# Mutating a minibinder against a RelE family toxin

The target was the RelE family toxin component of a toxin-antitoxin system.

Target sequence: MTYSNTLSRIERKQNMNYTVEFDSELLEQFPQEVHLAYKKTISKKIIEHLDHNFFRIKPVRTRSAKGIYEMKVNIDKKNYRIAFTLKKNHVFIFYISPNLQKIVFDKEVNKQIK

Starting binder sequence: SGFEIELDIEKLGPNELLATKYLRDSSGKETLRTIRIRRPYDDAESQLKIFNEIMKALGLDSEEDEPSEELVAQIEALFRLFREEIAKIQ

Computed backbone of the complex, before any changes:
Amino acid sequence: MTYSNTLSRIERKQNMNYTVEFDSELLEQFPQEVHLAYKKTISKKIIEHLDHNFFRIKPVRTRSAKGIYEMKVNIDKKNYRIAFTLKKNHVFIFYISPNLQKIVFDKEVNKQIK
Amino acid sequence: SGFEIELDIEKLGPNELLATKYLRDSSGKETLRTIRIRRPYDDAESQLKIFNEIMKALGLDSEEDEPSEELVAQIEALFRLFREEIAKIQ
Repeated sequence: MTYSNTLSRIERKQNMNYTVEFDSELLEQFPQEVHLAYKKTISKKIIEHLDHNFFRIKPVRTRSAKGIYEMKVNIDKKNYRIAFTLKKNHVFIFYISPNLQKIVFDKEVNKQIK
Repeated sequence: SGFEIELDIEKLGPNELLATKYLRDSSGKETLRTIRIRRPYDDAESQLKIFNEIMKALGLDSEEDEPSEELVAQIEALFRLFREEIAKIQ
């Protein structure tokens, strides 16, 4: 355990302490029984991208707001885009949509943030 | 397979970096840019913004749904260099 943790720390020395928060209404469109699994999947994918693949995190085009991003995520063999803010190391996920067209998704997000 | 990429990041202060970046693509076209970035670099938000500025300076920012294999390889190589350079200055 101790030696395994030490090796993991060395291999992830650029790993940040991320926090991931979900808007309380984010998953209301889905059955309650899947919410925990969906949150775990989304959290894992966001952390994976923050650690290894900034390319997959794209800014949302907004009129005035800054710091809003989107990425694709596969959940239950279906693809979605999620929108989130990133402040320091804190991720707040506030929107999910099956609309994979970037322009349409960005318009939907802009209606959410007003 | 024929591209070269290099990145050097120099810490100028807690909220300031000098990034010198070089790319020679498979056609032999070279880009060498030095940019000053006035941002912190010790959190994910700031690092994501810095990386995006560096990509843009090298012409690697793309809105395409399906980027070429070379573009993806270039960005992945840049990201590995970026993480190494950021680690050195922290």

All structures and binding effects here were model predictions, and experiments might show something different.

## Helix 2 and its neighbors on the target

The first candidate changed the binder's tyrosine 41 to phenylalanine and glutamate 76 to lysine, and the predicted call was better binding. Position 41, in a loop, had no stable contact with either side chain. In helix 2, Glu76 had also lacked a partner, but Lys76 lay against target Phe55, while binder Leu48 gained contact with target Ile57. Lysine's long hydrocarbon stem can cover an aromatic ring, which may have helped, although neither mutation was tested alone. Both were kept in the baseline, the best design so far.

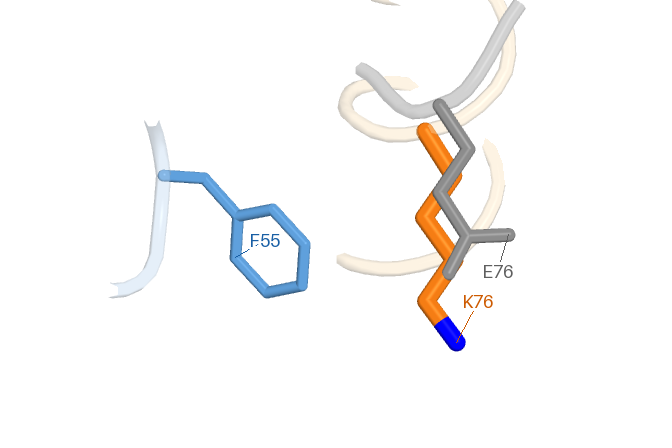
Glutamate 76 to lysine beside target Phe55, with the old side chain gray, the new one orange and the target blue. Dashes in these pictures mark polar contacts in a single prediction; the text follows the consensus of the predictions, so the two can differ.

What isoleucine 75 to glutamine and phenylalanine 79 to histidine did to predicted binding was strengthen it. Gln75 rested on target Phe55, as isoleucine had. Phe79 had packed against target His52 and Phe54, whereas His79 touched both of those and Asn53, and hydrogen-bonded to their backbone. Histidine offers a flat ring with polar nitrogens, which plausibly suited this exposed stretch of main chain. Binder Phe51 and Met55 also reached target Phe55, and binder Arg83 bonded to the backbone of target Asp51. Both mutations were carried forward.

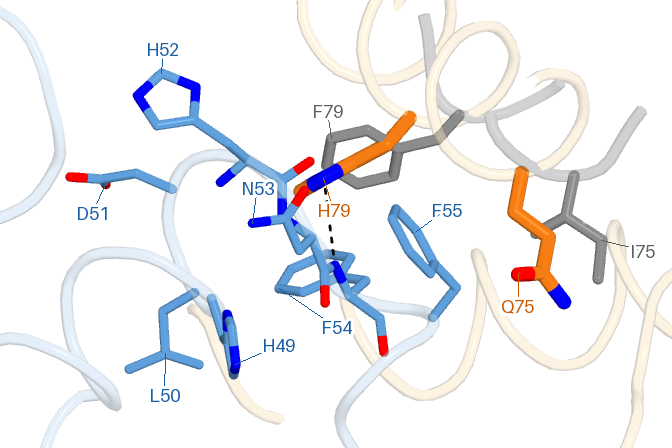
Phenylalanine 79 to histidine and isoleucine 75 to glutamine, with target His49 through Phe55.

## The two helices and their flanking loops

Once glutamate 45 to arginine, serine 62 to alanine and aspartate 65 to serine were introduced, the modeled interaction weakened greatly. In helix 1, Glu45 had packed along target Leu86, Lys87 and Lys88. Arg45 kept the Leu86 contact and the bond between main chains at Lys88, but lost a further hydrogen bond to that backbone. Ala62 gave up a bond to target Lys58, and Ser65 lost the salt bridges to target Lys72 and Arg81. Removing acids from such basic surroundings was a likely cost, and the baseline stood.

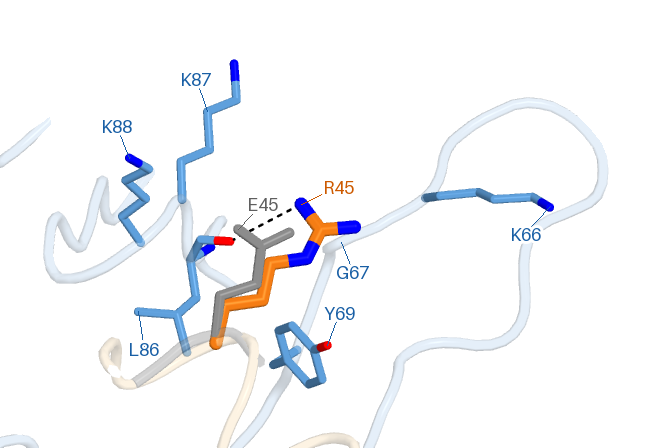
Glutamate 45 to arginine, with target Tyr69, Leu86, Lys87 and Lys88.

For the candidate combining phenylalanine 51 to isoleucine, valine 72 to tryptophan and histidine 79 to isoleucine, the computed verdict was severely detrimental. The binder could not be placed reliably, so its new contacts were unknown. In the baseline, Phe51 had covered target Phe54 and Phe55, and Val72 had only grazed target Phe55 and Arg56. Isoleucine could supply neither the ring of Phe51 nor the side-chain hydrogen bonds of His79, which may explain the result. None of these mutations was kept.

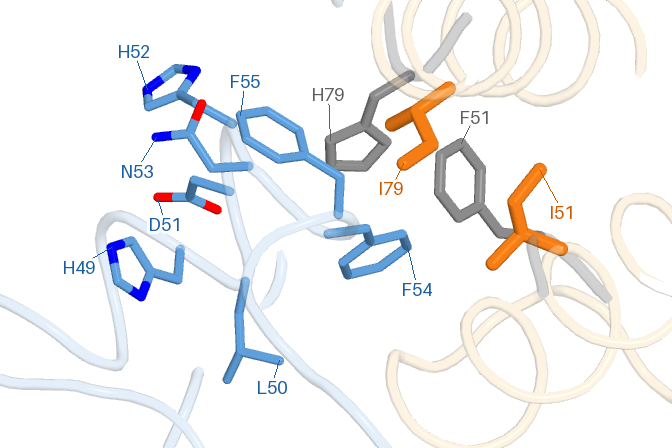
Histidine 79 to isoleucine and phenylalanine 51 to isoleucine, with target His49 through Phe55.

Predicted affinity following aspartate 43 to threonine and valine 72 to arginine stayed about level with the baseline. Thr43 leaned on target Lys88 as aspartate had, suggesting that this contact did not require a charge. Arg72 sat near the like charge of target Arg56, while binder Glu64 gained a backbone hydrogen bond with target Lys58. These effects may have been small or may have canceled, and the baseline was retained.

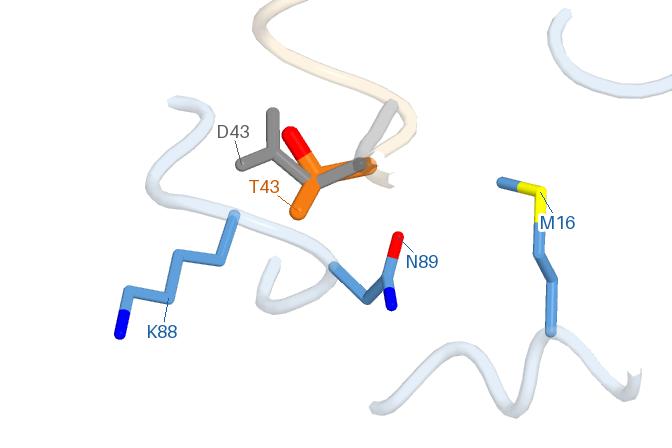
Aspartate 43 to threonine, with target Met16, Lys88 and Asn89.

Modeled next were aspartate 43 to asparagine, glutamate 45 to phenylalanine and glutamate 63 to lysine, which appeared to impair binding badly. Asn43 still touched target Lys88. Phe45 reached target Tyr69 but lost glutamate's contact with target Lys87 and its extra hydrogen bond to the Lys88 backbone. Glu63 had formed a salt bridge with target Arg61, whereas Lys63, with the opposite charge, found no lasting partner. New aromatic packing apparently did not repay the polar losses, and the candidate was dropped.

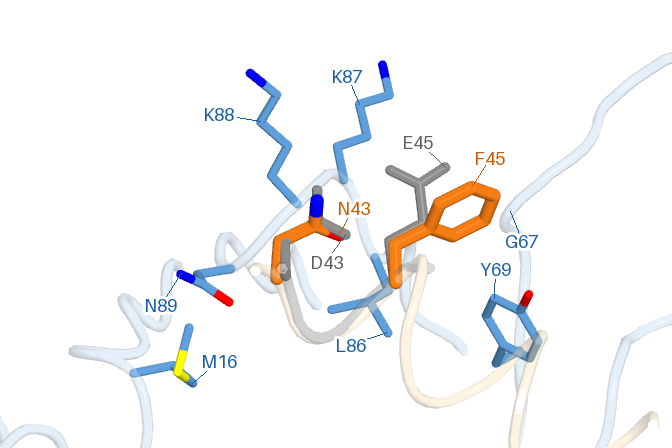
Glutamate 45 to phenylalanine and aspartate 43 to asparagine, with target Tyr69 and Leu86 through Asn89.

Another candidate paired aspartate 65 to glutamate with histidine 79 to tyrosine, and the predicted call was much weaker binding. Despite keeping its charge, Glu65 left target Lys72 and Arg81 for Gln101. Tyr79 still packed on the target, but traded the backbone bonds at His52, Asn53 and Phe54 for a bond at Asp51, against which binder Arg83 no longer packed. Both replacements were longer than the originals, so reach may have mattered as much as chemical class. Neither was adopted.

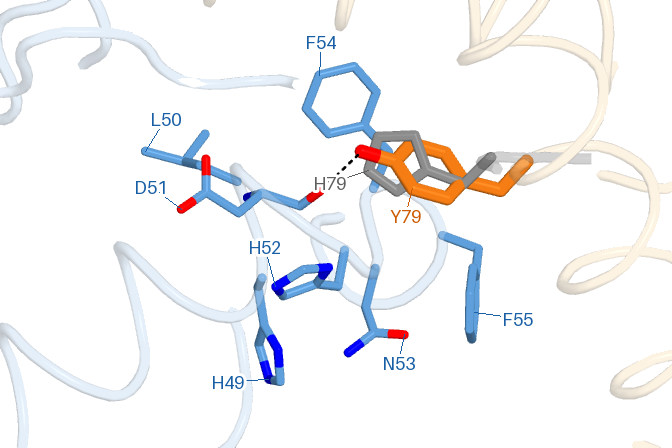
Histidine 79 to tyrosine, with target His49 through Phe55.

The effect of glutamate 45 to leucine and lysine 76 to glutamine was to weaken predicted binding. Gln76 preserved the contact with target Phe55. Leu45 behaved like the earlier phenylalanine, gaining target Tyr69 while losing Lys87 and the additional bond to the Lys88 backbone. This pointed toward a need for glutamate's polar tip, although the lost charge at position 76 could also have contributed. The baseline was unchanged.

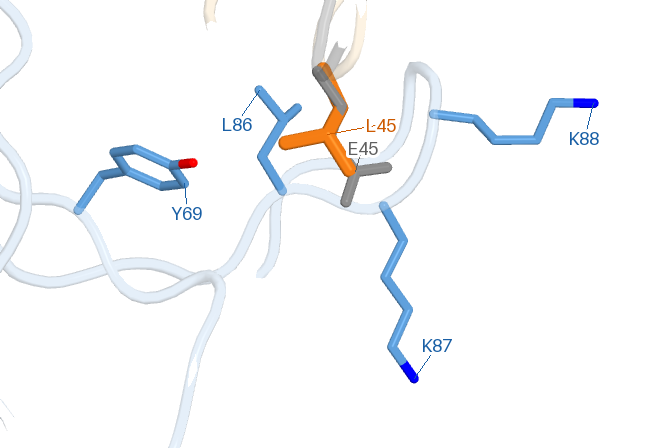
Glutamate 45 to leucine, with target Tyr69, Leu86, Lys87 and Lys88.

## The face of helix 1 and the scaffold behind it

With leucine 48 to phenylalanine, lysine 49 to arginine and phenylalanine 51 to isoleucine in place, the computed interaction weakened sharply. Phe48 kept leucine's contacts with target Phe54, Ile57 and Tyr69 but lost Leu86. Arg49, like lysine, only brushed the target near Tyr69. Ile51 held target Phe54 but no longer reached Phe55. Moving the aromatic ring from position 51 to 48 seemed to fit this hydrophobic patch less well, and the candidate was set aside.

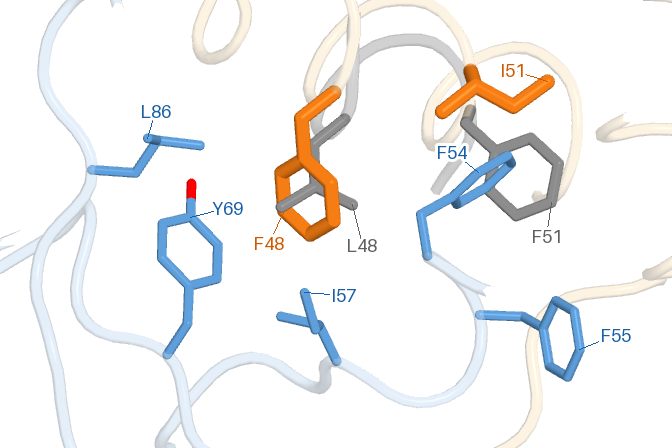
Leucine 48 to phenylalanine and phenylalanine 51 to isoleucine, with target Phe54, Phe55, Ile57, Tyr69 and Leu86.

The candidate carrying isoleucine 9 to leucine, lysine 21 to proline and leucine 81 to alanine was assessed, and the predicted verdict was beneficial. These positions lay in strand 1, strand 2 and helix 2, respectively, and none engaged the target consistently before or after. Elsewhere, binder Arg83 stopped packing against target Asp51. The contacts did not explain the gain. All three mutations entered the baseline.

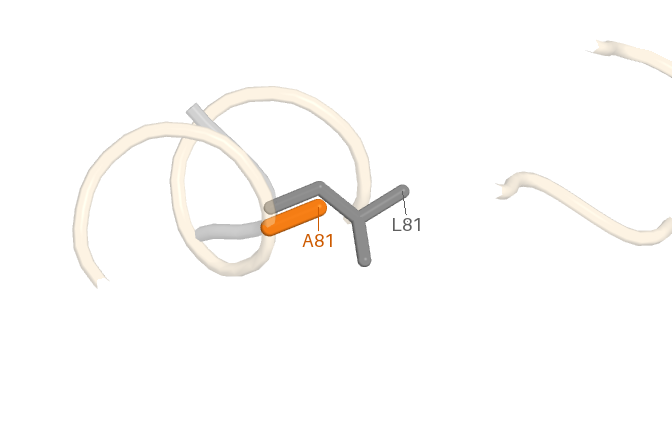
Leucine 81 to alanine, with no target residue near enough to be drawn.

Expected affinity after alanine 44 to phenylalanine and glutamate 45 to lysine fell far below the baseline, and no trustworthy bound arrangement emerged. Ala44 had nestled against target Tyr18 and Leu86 while its backbone bonded to target Lys88 and Asn89. A bulky ring may have prevented that close approach, and Lys45 would have brought positive charge toward target Lys87 and Lys88. The two effects could not be separated, and both mutations were discarded.

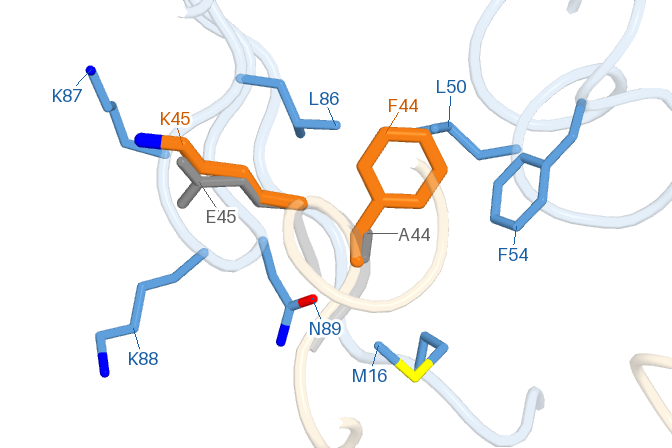
Alanine 44 to phenylalanine and glutamate 45 to lysine, overlaid on the baseline pose, with target Met16 and Leu86 through Asn89.

The next model contained glutamate 45 to aspartate, leucine 48 to alanine and glutamate 63 to proline, and binding appeared greatly impaired. Again the binder's placement was uncertain, leaving only the old contacts to reason from. Aspartate may have been too short to bond to the backbone of target Lys88 as glutamate had. Alanine removed most of the side chain that had met target Phe54 and Tyr69, and proline could not form a salt bridge with target Arg61. The baseline stood.

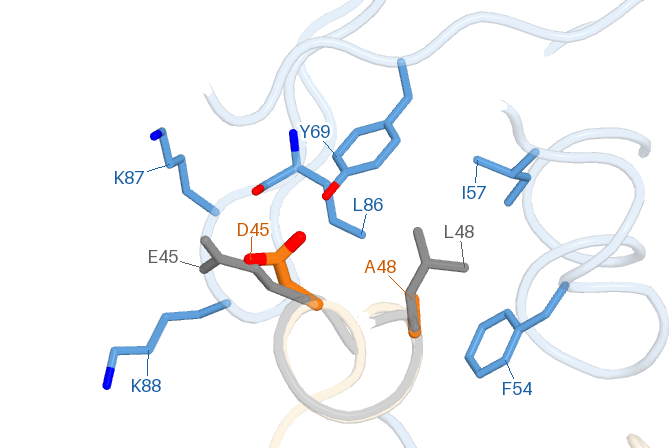
Glutamate 45 to aspartate and leucine 48 to alanine, overlaid on the baseline pose, with target Phe54, Ile57, Tyr69 and Leu86 through Lys88.

For leucine 48 to isoleucine with glutamine 75 to methionine, the prediction was a large loss of binding. Locally little looked amiss, since Ile48 touched target Phe54, Tyr69 and now Ile57, and Met75 remained on target Phe55. However, the whole binder shifted. Its Asp43 left target Lys88, its Ala44 exchanged target Tyr18 and Leu86 for Phe54, and its Glu45 picked up target Tyr69. Isoleucine branches closer to the backbone than leucine and may have unseated helix 1, though a role for methionine could not be excluded. Neither was kept.

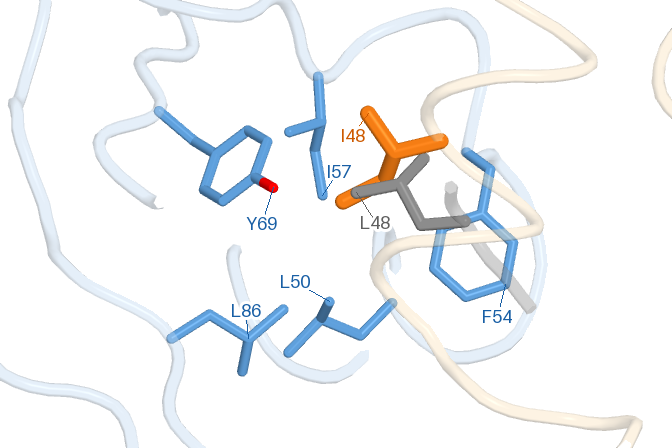
Leucine 48 to isoleucine, with target Leu50, Phe54, Ile57, Tyr69 and Leu86.

## The polar rim and the aromatic center

What phenylalanine 82 to valine and arginine 83 to valine did to modeled binding was reduce it. Both original helix 2 residues had rested on target Phe54, and Arg83 had also hydrogen-bonded to the backbone of target Leu50 and Asp51. Val82 made no stable contact, and Val83 merely skimmed target Gln14. On target Phe55, binder Val72 gained contact as Met55 lost it. Short, nonpolar valines probably could not replace the reach and hydrogen bonding of the originals, so the baseline remained.

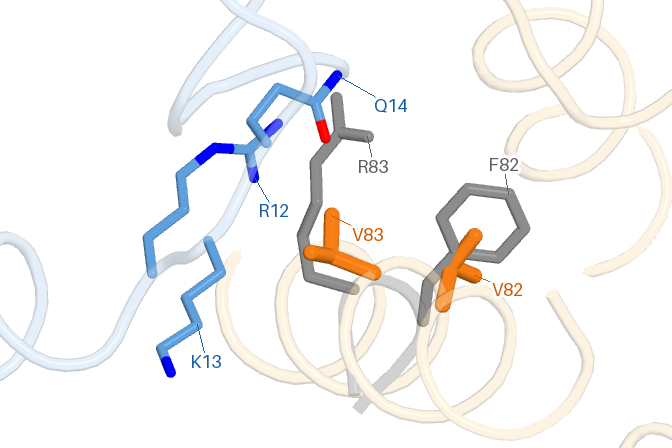
Arginine 83 to valine and phenylalanine 82 to valine, with the old binder overlaid on the new pose beside target Arg12, Lys13 and Gln14.

Once aspartate 43 to serine and aspartate 65 to serine were made, the predicted interaction weakened. Ser43 maintained contact with target Lys88, as threonine and asparagine had. Ser65 lost the salt bridge to target Arg81 and only grazed Lys72. Given the earlier tolerance of threonine at position 43, the missing salt bridge was the likelier cause. The pair was not carried forward.

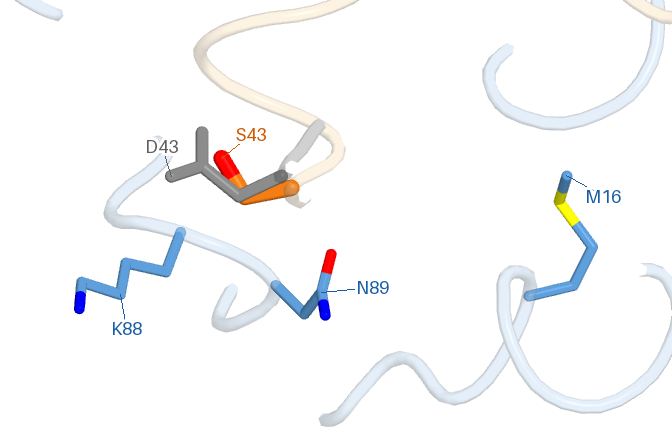
Aspartate 43 to serine, with target Met16, Lys88 and Asn89.

On phenylalanine 51 to isoleucine with serine 62 to threonine, the computed verdict was strongly detrimental. Thr62 preserved the backbone hydrogen bond with target Lys58, while Ile51 again kept target Phe54 and lost Phe55. New contacts from binder Val72 to target Phe55 and from binder His79 to the backbone of target Asp51 did not compensate. Because the accompanying mutation was conservative, this was the clearest suggestion that position 51 needed a ring broad enough to span both phenylalanines. The baseline was retained.

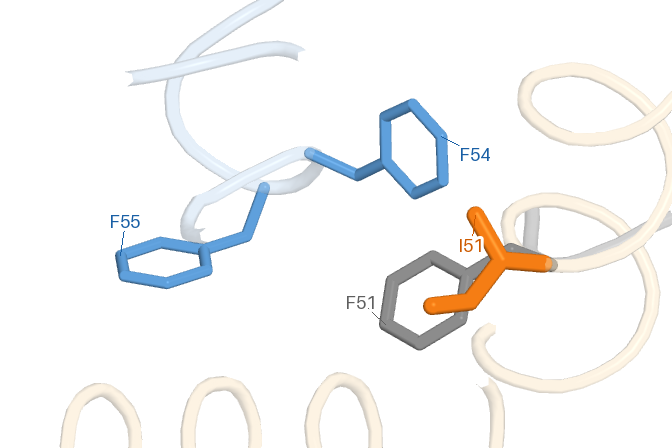
Phenylalanine 51 to isoleucine, with target Phe54 and Phe55.

Predicted affinity following aspartate 42 to asparagine, glutamate 63 to tryptophan and aspartate 65 to serine dropped steeply from the baseline. Position 42 lost only a glancing contact with target Met16. Trp63 spread over target Pro59, Arg61 and Lys102 but could not keep the salt bridge to Arg61, and Ser65 again gave up target Arg81. Charge pairing seemed more valuable in this loop than added bulk, and the candidate was rejected.

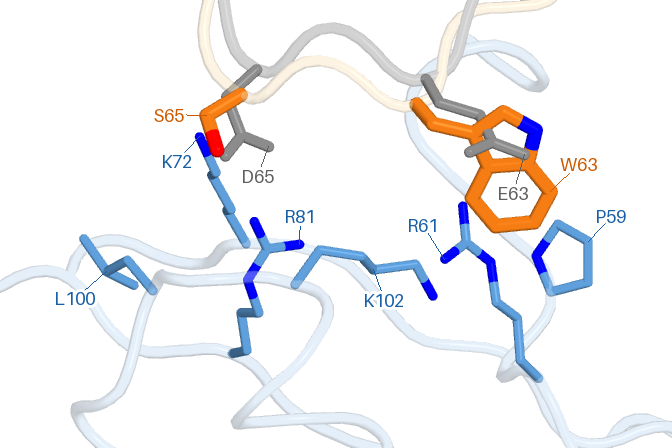
Glutamate 63 to tryptophan and aspartate 65 to serine, with target Pro59, Arg61, Lys72, Arg81 and Lys102.

Threonine 20 to arginine and asparagine 52 to lysine were modeled together and appeared to enhance binding. Position 20, in strand 2, had no regular target partner in either form. Asn52 in helix 1 had none either, but Lys52 hydrogen-bonded to the backbone of target Phe54 and Ile57. Its greater length probably delivered an amino group to carbonyls that asparagine could not reach, although an indirect contribution from Arg20 remained possible. Both joined the baseline.

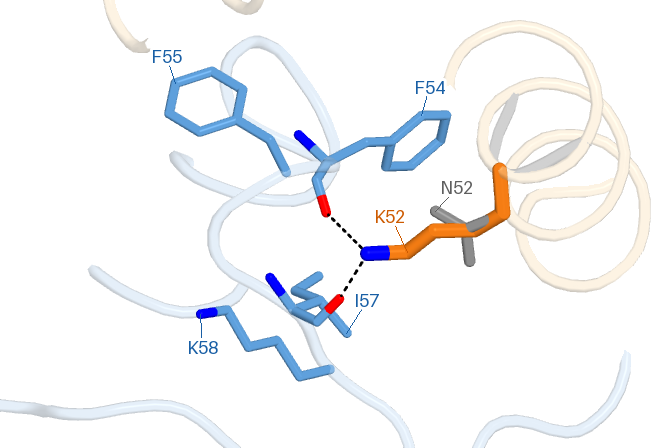
Asparagine 52 to lysine, with target Phe54, Phe55, Ile57 and Lys58.

A further candidate changed lysine 49 to arginine and arginine 83 to histidine, and the predicted call was reduced binding. Arg49 stayed marginal, brushing target Lys66, Gly67 and Tyr69. His83 lost the backbone bonds to target Leu50 and Asp51 and the packing against Phe54, and only just reached Asn15. Binder Asp65 regained a salt bridge with target Lys72, apparently without offsetting this. Like valine, histidine was probably too short for position 83, and neither mutation was kept.

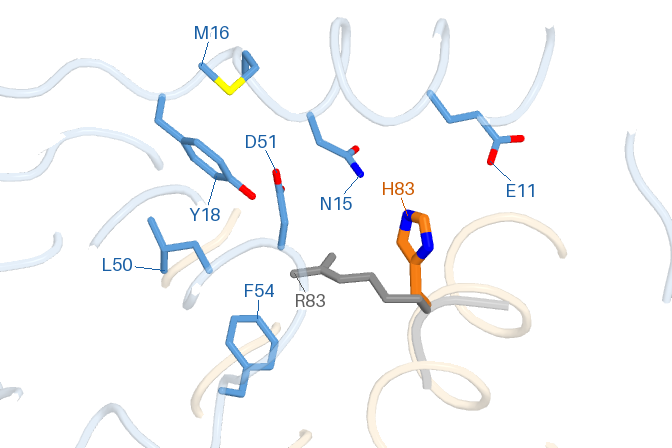
Arginine 83 to histidine, with target Asn15, Leu50, Asp51 and Phe54.

## The interface as a whole

The best design was the baseline established by threonine 20 to arginine and asparagine 52 to lysine. It also carried Leu9, Pro21, Phe41, Gln75, Lys76, His79 and Ala81 from earlier candidates. It was predicted to bind far better than the starting binder, with a confidently modeled interface.

Final binder sequence: SGFEIELDLEKLGPNELLARPYLRDSSGKETLRTIRIRRPFDDAESQLKIFKEIMKALGLDSEEDEPSEELVAQQKALHRAFREEIAKIQ

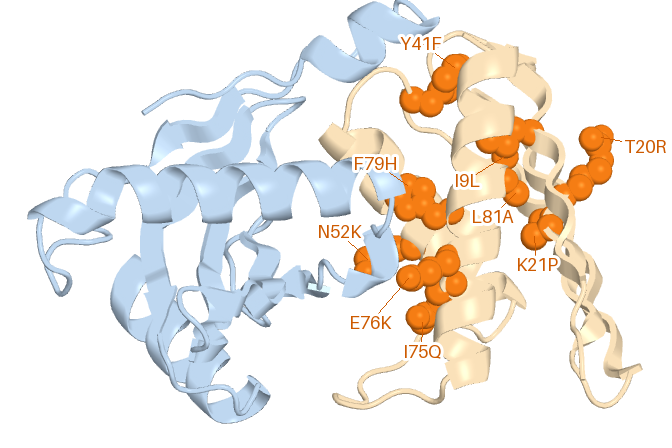
The final complex, with the target pale blue, the binder pale orange and side chains that differ from the start as orange spheres.

The predictions favored a binder that surrounded target Phe54 and Phe55. That meant leucine at binder position 48, phenylalanine at 51 and 82, and further packing from Met55, Val72, Gln75 and Lys76. Around this center, they favored side chains able to hydrogen-bond to the target's backbone: histidine at 79, and long donors in Lys52 and Arg83. Near target Leu86 through Asn89, they preferred a small alanine at binder position 44 and glutamate at 45. In the loop between the helices, they preferred the acids Glu63 and Asp65 opposite target Arg61 and Arg81.

Because mutations always came in groups, each preference remained an inference. Taken together, the predictions argued against adding bulk at binder position 44, replacing Glu45 or His79, removing the loop's acids, or shortening Arg83. They also gave reason for caution with mild-looking swaps, since candidates with isoleucine at 48 or 51, aspartate at 45 or glutamate at 65 were all predicted to bind much less well.